Scientist: The surface this antibody Fv covers is a patch of helices, loops and a little strand on a STAS domain-containing protein from an unclassified Rhodococcus.

The target sequence is: MTSHTPSTDQLPISFTIDAPVTGSPTLTVHGDVDLVTAFEFETALRHRLAVSALVLDLGGVEFFSSAGVTAIENALAESPHAIDSVIAPSMRVRRTLGVLELDRLVPITVGE

The starting heavy and light chains are: VH: EVQLVESGGGLVQPGGSLRLSCAASGFDLDDYSVHWVRQAPGKGLEWVASINPFLGRTSYADSVKGRFTISADTSKNTAYLQMNSLRAEDTAVYYCARQELLYLDYWGQGTLVTVSS VL: DIQMTQSPSSLSASVGDRVTITCRASQSIIKVVAWYQQKPGKAPKLLIYSTSTLQSGVPSRFSGSRSGTDFTLTISSLQPEDFATYYCQQRDGYLFTFGQGTKVEIK

In silico complex, binder last:
Amino acid sequence: MTSHTPSTDQLPISFTIDAPVTGSPTLTVHGDVDLVTAFEFETALRHRLAVSALVLDLGGVEFFSSAGVTAIENALAESPHAIDSVIAPSMRVRRTLGVLELDRLVPITVGE
Amino acid sequence: EVQLVESGGGLVQPGGSLRLSCAASGFDLDDYSVHWVRQAPGKGLEWVASINPFLGRTSYADSVKGRFTISADTSKNTAYLQMNSLRAEDTAVYYCARQELLYLDYWGQGTLVTVSS
Amino acid sequence: DIQMTQSPSSLSASVGDRVTITCRASQSIIKVVAWYQQKPGKAPKLLIYSTSTLQSGVPSRFSGSRSGTDFTLTISSLQPEDFATYYCQQRDGYLFTFGQGTKVEIK
Repeated sequence: MTSHTPSTDQLPISFTIDAPVTGSPTLTVHGDVDLVTAFEFETALRHRLAVSALVLDLGGVEFFSSAGVTAIENALAESPHAIDSVIAPSMRVRRTLGVLELDRLVPITVGE
Repeated sequence: EVQLVESGGGLVQPGGSLRLSCAASGFDLDDYSVHWVRQAPGKGLEWVASINPFLGRTSYADSVKGRFTISADTSKNTAYLQMNSLRAEDTAVYYCARQELLYLDYWGQGTLVTVSS
Repeated sequence: DIQMTQSPSSLSASVGDRVTITCRASQSIIKVVAWYQQKPGKAPKLLIYSTSTLQSGVPSRFSGSRSGTDFTLTISSLQPEDFATYYCQQRDGYLFTFGQGTKVEIK
């Protein structure tokens, strides 16, 4: 075993943050958002939204359930900041997010 | 340059119908929600309706639900507002506007609708 | 439903005055507002988005801020071209809501 093995190999979800000089940081989600991962997803959102607004990047997410929408709603309700946009380049994911009415809470974009 | 040009306004009797057009240029209508916002003479801004053409999502103010229908023809880069069962209180300048994030960043110049017997 | 209460409904001020316009939103998941300027006979123009960010080309004398559910537009030194009506706007779900407007008159 090497010291560089990512600890997230055992976790179904992980996050990275890119904080530009100007504008809102981007929180990138790695893994799927479902009932198993929703608590950790909500916790990450609450932590970041306590500090600043953010862009949520779902470009690498293949599955996003209603538990994810609930997590976003809960985090926004208790936080002083908003999510500026959700990046969802996949048409399949965008269609699913539309059915789940995520666009009620945040704008959804393809990115770029 | 981003532009929105409204047309189709005019004088109509109560109970009548009118269709407004919002021709967009400088951006693809597929990529943005478009809104209709109206302003009665001497009054403030009142949001009327929105469409997200990609998701097919439409939303309406309570004051127009069941009477107005927003639509888009993305092949013509044009949004529409079909107004039926018009009432005197629908008299206003009707603006179309593009949504960027949570805000309306570009507005047309408006088209006047007068509902009068 | 979300309500935006904007105050004052009108004001008169002298060139150079500091002007403050307040918009109170009901509690919402979406905690940002936009401010629009409308001059007579013209379409509204976006001034400030995301509560405090100036739109391109907007003079730096304009600023926006938030304290709780109160949102404030400030003009630090009023100029003659600032005669206009100002509107705040918030989103709740799919609905957009505008404040009633504040007419700024210059003496």

Colleague: Every structure and outcome here is a computational prediction, with no assay behind it. Numbering runs sequentially along each chain. I call binder residues heavy or light, and all others belong to the target. Each candidate is compared with the parent, the best design so far.

Scientist: Is any binding benefit predicted from heavy L55A?

Colleague: None. It is a large liability. Heavy Leu55, in CDR-H2, rests against target Gly98 and Asp103, and with alanine there is no reliable model of the complex. The leucine probably fills space that a methyl group cannot.

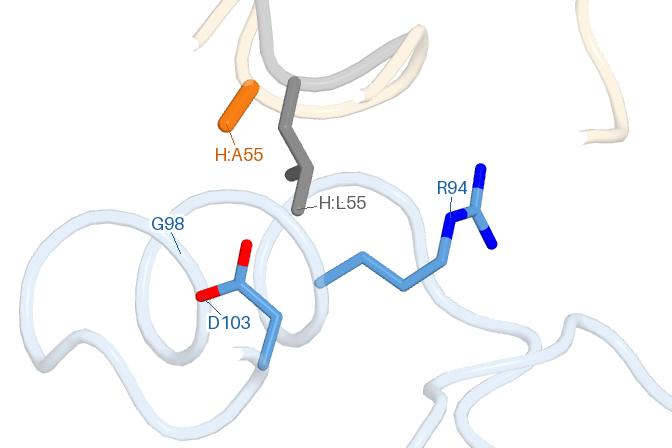
Heavy L55A is overlaid on the parent's pose near Arg94, Gly98 and Asp103, with the old side chain gray, the new one orange and target residues blue. Dashes in these pictures mark polar contacts in a single prediction; some don't hold up in repeat predictions, and the text doesn't count them.

Scientist: Is heavy L55Y expected to engage the target more strongly?

Colleague: Yes, far more strongly, and it becomes the parent. Tyrosine keeps the leucine's contacts, adds packing on Arg94 and Ile108, and hydrogen-bonds to the Arg94 backbone. A broad ring with a polar tip seems to suit this partly charged site. Heavy Phe54 also reaches Arg95, although light Ile29 leaves Glu73 and Leu76.

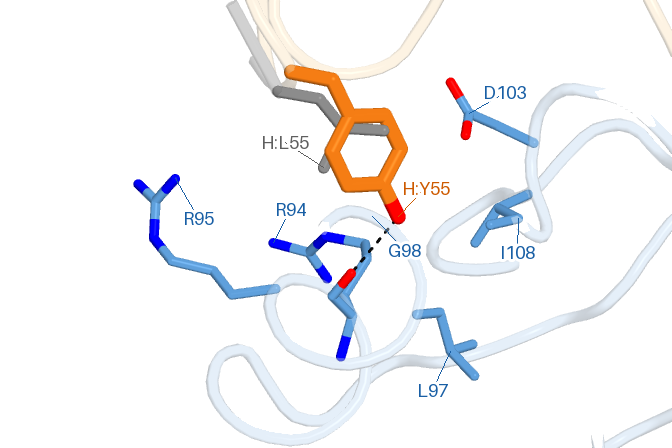
Heavy L55Y is shown with target Arg94, Gly98, Asp103 and Ile108.

Scientist: Should heavy D31Y with light K31L bind worse than the parent?

Colleague: Yes, far worse in the prediction. Heavy Tyr31 finds Val110, where the aspartate has no lasting contact. However, light Lys31 in CDR-L1 hydrogen-bonds to the Leu76 and Ser79 backbone and lies along Pro80, His81 and Ala82, and leucine loses all of this. That may be the cost, but the pair cannot be separated here.

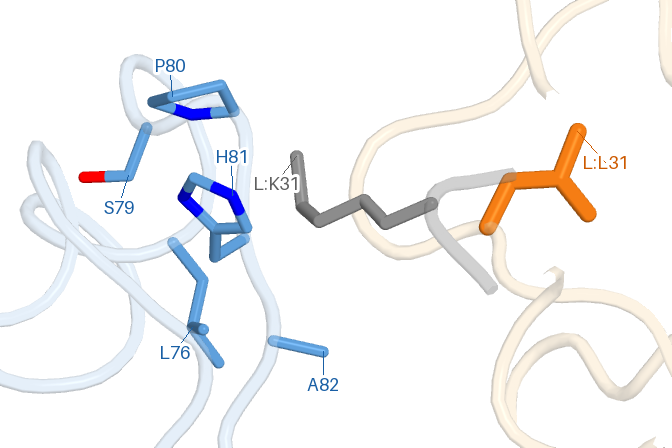
Light K31L is shown with target Leu76, Ser79, Pro80, His81 and Ala82.

Scientist: Does heavy L101F bring any binding benefit?

Colleague: Yes, a predicted benefit, so it is carried forward. Heavy Leu101 in CDR-H3 only grazes Asp84, Ser85 and Pro107, whereas phenylalanine settles against Asp84 and Ser85. The larger ring plausibly closes a gap.

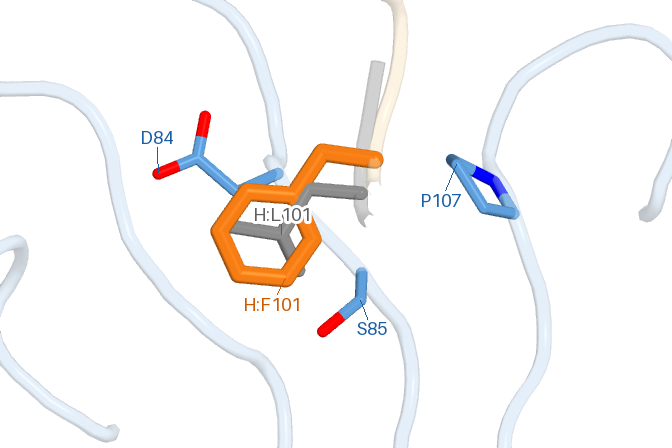
Heavy L101F is shown with target Asp84, Ser85 and Pro107.

Scientist: Will heavy F54L with heavy Y55T give a stronger hold?

Colleague: No, a far weaker one is predicted, with no dependable pose. In the parent, heavy Phe54 lies on Met91, Arg94 and Arg95, while heavy Tyr55 spans Arg94, Gly98, Asp103 and Ile108. Losing both rings probably strips away too much packing, though I cannot divide the blame.

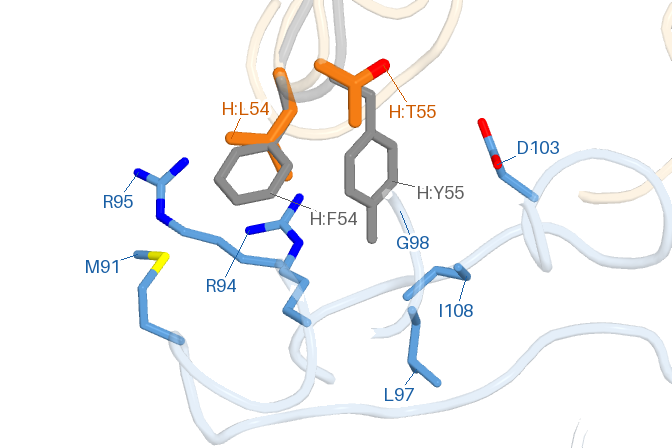
Heavy F54L and Y55T are overlaid on the parent's pose near target Met91, Arg94, Arg95, Gly98 and Asp103.

Scientist: Would heavy L102N bind worse than the parent?

Colleague: No, it is expected to bind about the same, and the parent stays. Leucine and asparagine both sit against Pro107, so this CDR-H3 contact apparently does not need a hydrophobic side chain.

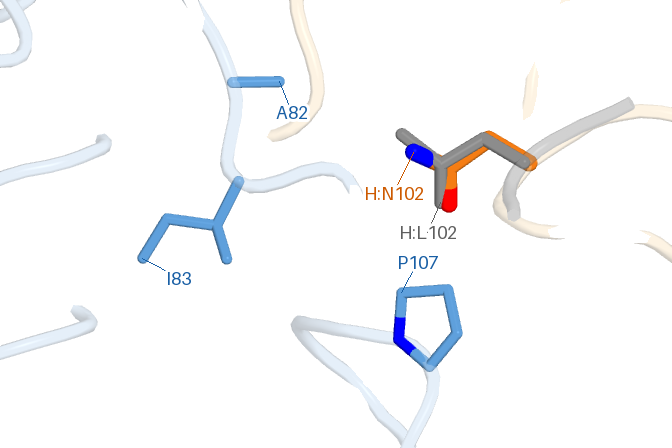
Heavy L102N is shown with target Ala82, Ile83 and Pro107.

Scientist: Is there anything to gain from light K31F?

Colleague: No, it is a major predicted liability. In this parent, light Lys31 hydrogen-bonds to the backbone of Leu76 and Ala77. Phenylalanine touches Leu105 instead, and light Arg66 loses its packing on Pro80. Lysine's amine can donate to backbone carbonyls, which neither phenylalanine nor the earlier leucine can do with its side chain. That likely matters here.

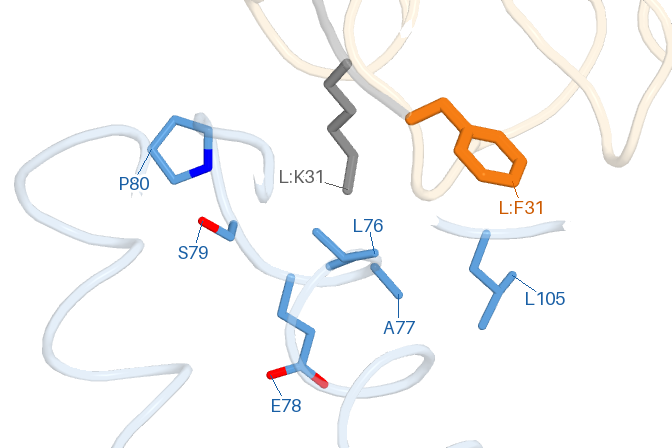
Light K31F is shown with target Leu76, Ala77, Pro80 and Leu105.

Scientist: Does heavy Q99L let the binder engage more strongly?

Colleague: No, far less strongly by the prediction. Heavy Gln99 only brushes Pro107, and leucine makes no stable contact. Light Lys31 also loses its bond to Ala77, and light Arg66 its packing on Pro80. Such small changes hardly explain the drop, so perhaps the glutamine supports the shape of CDR-H3.

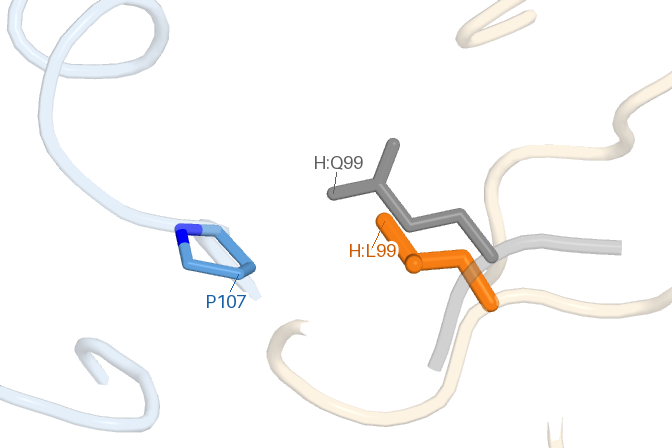
Heavy Q99L is shown with target Pro107.

Scientist: Should we expect heavy R57K with light Y94D to fall behind the parent?

Colleague: Yes, its predicted binding is far worse, and the pose is uncertain. Heavy Arg57 forms a salt bridge with Asp103 and a hydrogen bond to the Gly98 backbone. Light Tyr94 hydrogen-bonds to Asp103 and packs against it and Arg104. Lysine keeps the charge without arginine's geometry, and the new aspartate may repel Asp103. Either could be responsible.

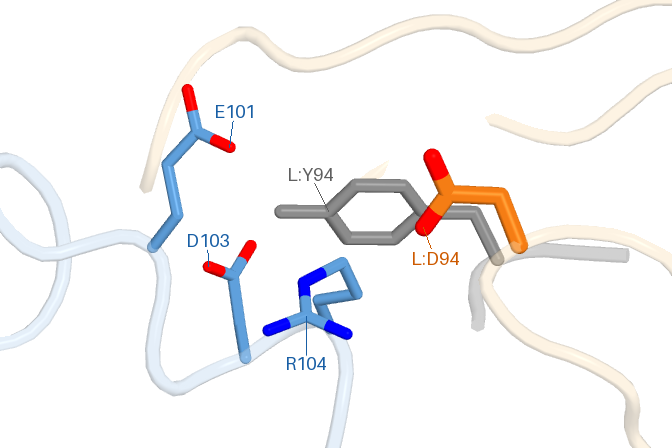
Light Y94D is overlaid on the parent's pose near target Glu101, Asp103 and Arg104.

Scientist: Is there any benefit from heavy L102N together with light V32Q?

Colleague: Yes, binding is predicted to improve, and both substitutions enter the parent. Heavy Asn102 stays on Pro107. Light Gln32 keeps valine's contact with Ala82, and its longer, polar side chain adds a hydrogen bond to Asp84. Heavy Asp30 also gains a backbone bond to Arg94. Since heavy L102N alone makes little difference, the glutamine is the likely source.

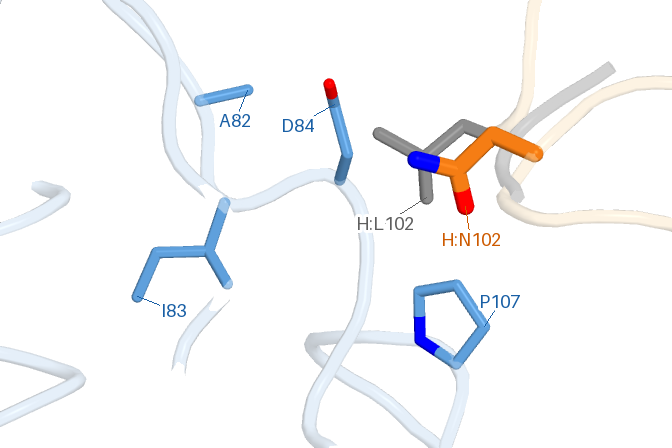
Heavy L102N is shown with target Ala82, Ile83, Asp84 and Pro107.

Scientist: Will heavy G56D with heavy F101W tighten the interaction?

Colleague: Yes, tighter binding is predicted, and this is the new parent. Heavy position 56 has no persistent target contact as glycine or aspartate. Tryptophan lies on Val55, Asp84 and Ser85, just as phenylalanine does by now. It may cover them more fully, but the contacts do not show which substitution helps.

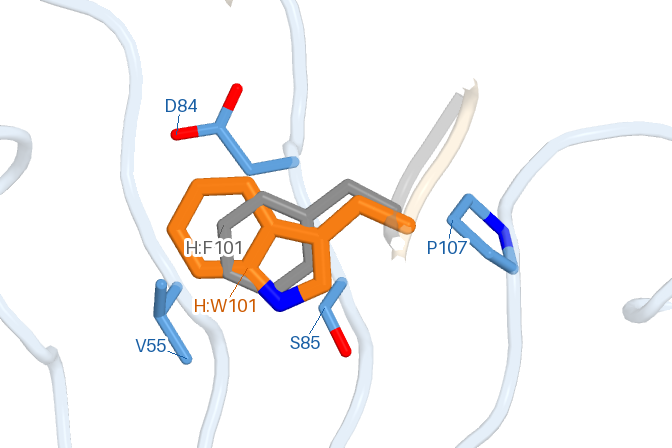
Heavy F101W is shown with target Val55, Asp84, Ser85 and Pro107.

Scientist: Would light G93D bind worse than that parent?

Colleague: No, it is modelled as roughly equal and is not kept. Light Gly93 in CDR-L3 skims Arg104, and aspartate packs against it. Despite the opposite charges, no salt bridge appears, which may be why nothing is gained.

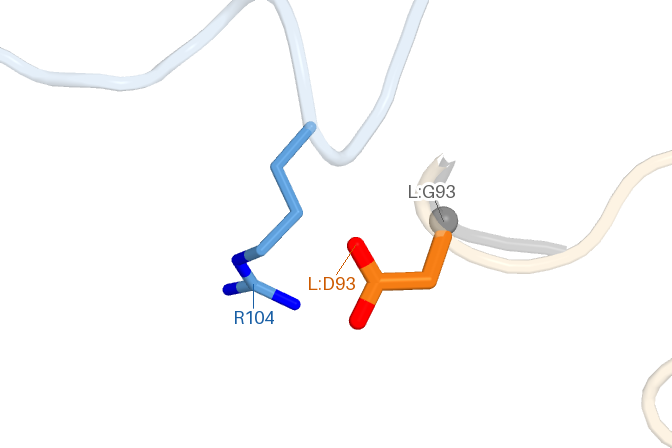
Light G93D is shown with target Arg104.

Scientist: Does heavy D30W offer any advantage?

Colleague: No benefit and no harm are predicted, so the parent stands. This CDR-H1 position hydrogen-bonds to Arg94 through its own backbone with either residue, so the side chain seems to matter little.

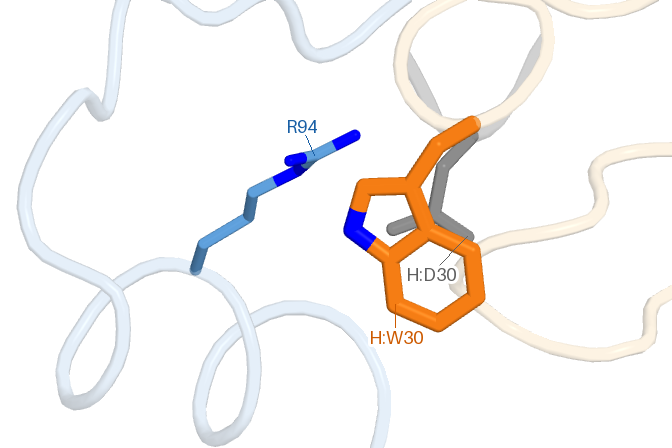
Heavy D30W is shown with target Arg94.

Scientist: Can heavy F54D with light R91N engage the target more strongly?

Colleague: No, the prediction is far weaker binding, with no trustworthy placement. Heavy Phe54 packs on Met91, Arg94 and Arg95, and its backbone bonds to Arg95. Light Arg91 hydrogen-bonds to the Asp103 backbone. Aspartate might look attractive beside arginines, but it lacks the ring's surface, and asparagine may be too short to reach Asp103. Their separate effects are unknown.

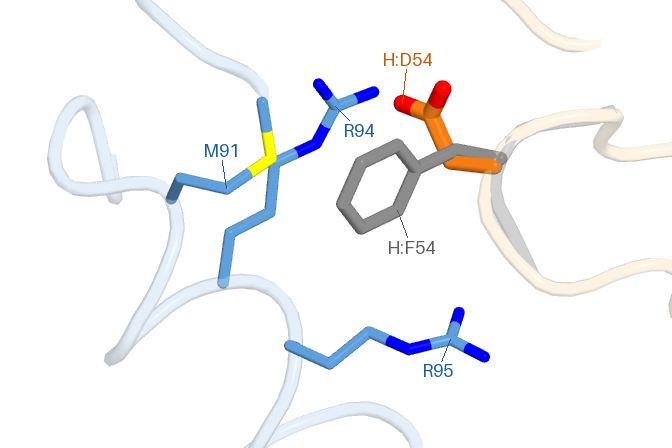
Heavy F54D is overlaid on the parent's pose near target Met91, Arg94 and Arg95.

Scientist: Should heavy F54T bind worse than the parent?

Colleague: Yes, it is predicted to be worse. Threonine just grazes Arg94 and gives up Met91 and Arg95. Heavy Asp30 also loses its backbone bond to Arg94, and heavy Asp31 its salt bridge there. This suggests that the ring both packs on the helix and steadies the neighbouring polar contacts.

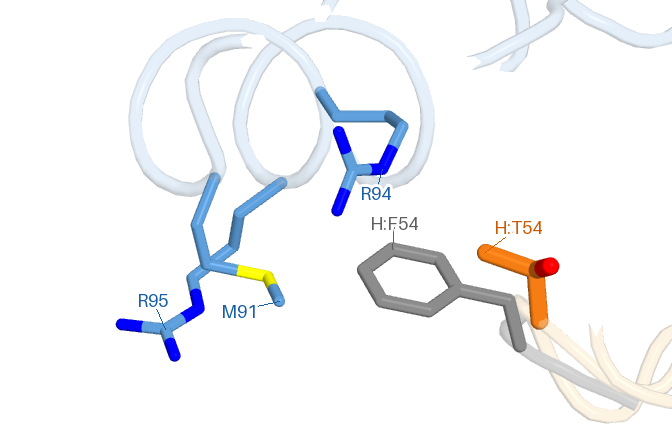
Heavy F54T is shown with target Met91, Arg94 and Arg95.

Scientist: Which design comes out best overall?

Colleague: The one carrying heavy L55Y, G56D, L101W and L102N with light V32Q. It is predicted to bind far better than the start, with a confidently modelled interface.

Its sequences are: VH: EVQLVESGGGLVQPGGSLRLSCAASGFDLDDYSVHWVRQAPGKGLEWVASINPFYDRTSYADSVKGRFTISADTSKNTAYLQMNSLRAEDTAVYYCARQEWNYLDYWGQGTLVTVSS VL: DIQMTQSPSSLSASVGDRVTITCRASQSIIKQVAWYQQKPGKAPKLLIYSTSTLQSGVPSRFSGSRSGTDFTLTISSLQPEDFATYYCQQRDGYLFTFGQGTKVEIK

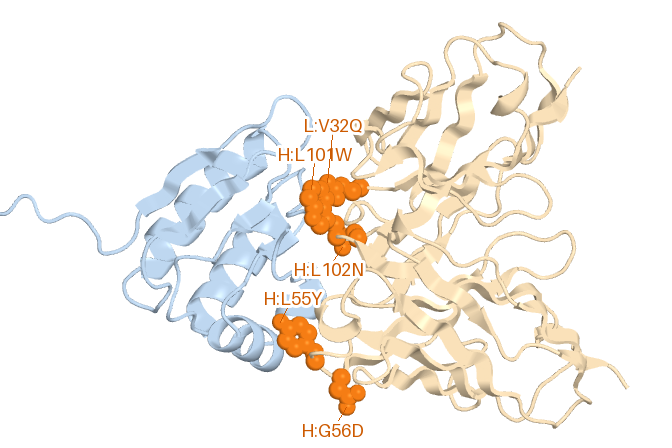
The final complex has the target in pale blue, the binder in pale orange and the side chains that differ from the start as orange spheres.

Scientist: So what does this target want from a binder?

Colleague: The predictions favor rings against the helix carrying Met91, Arg94 and Gly98, with phenylalanine at heavy 54 and tyrosine at heavy 55. They favor a large aromatic at heavy 101 over Asp84 and Ser85, lysine at light 31 for the backbone near Leu76, and probably glutamine at light 32 for Asp84. The best design also keeps heavy Arg57, light Arg91 and light Tyr94 as donors around Asp103, although these are only changed in pairs of substitutions.

Heavy 30, heavy 102 and light 93 tolerate the replacements tried. The predictions argue against shrinking heavy 54 or 55, making light 31 hydrophobic, or putting leucine at heavy 99, and they suggest caution with negative charge beside Asp103.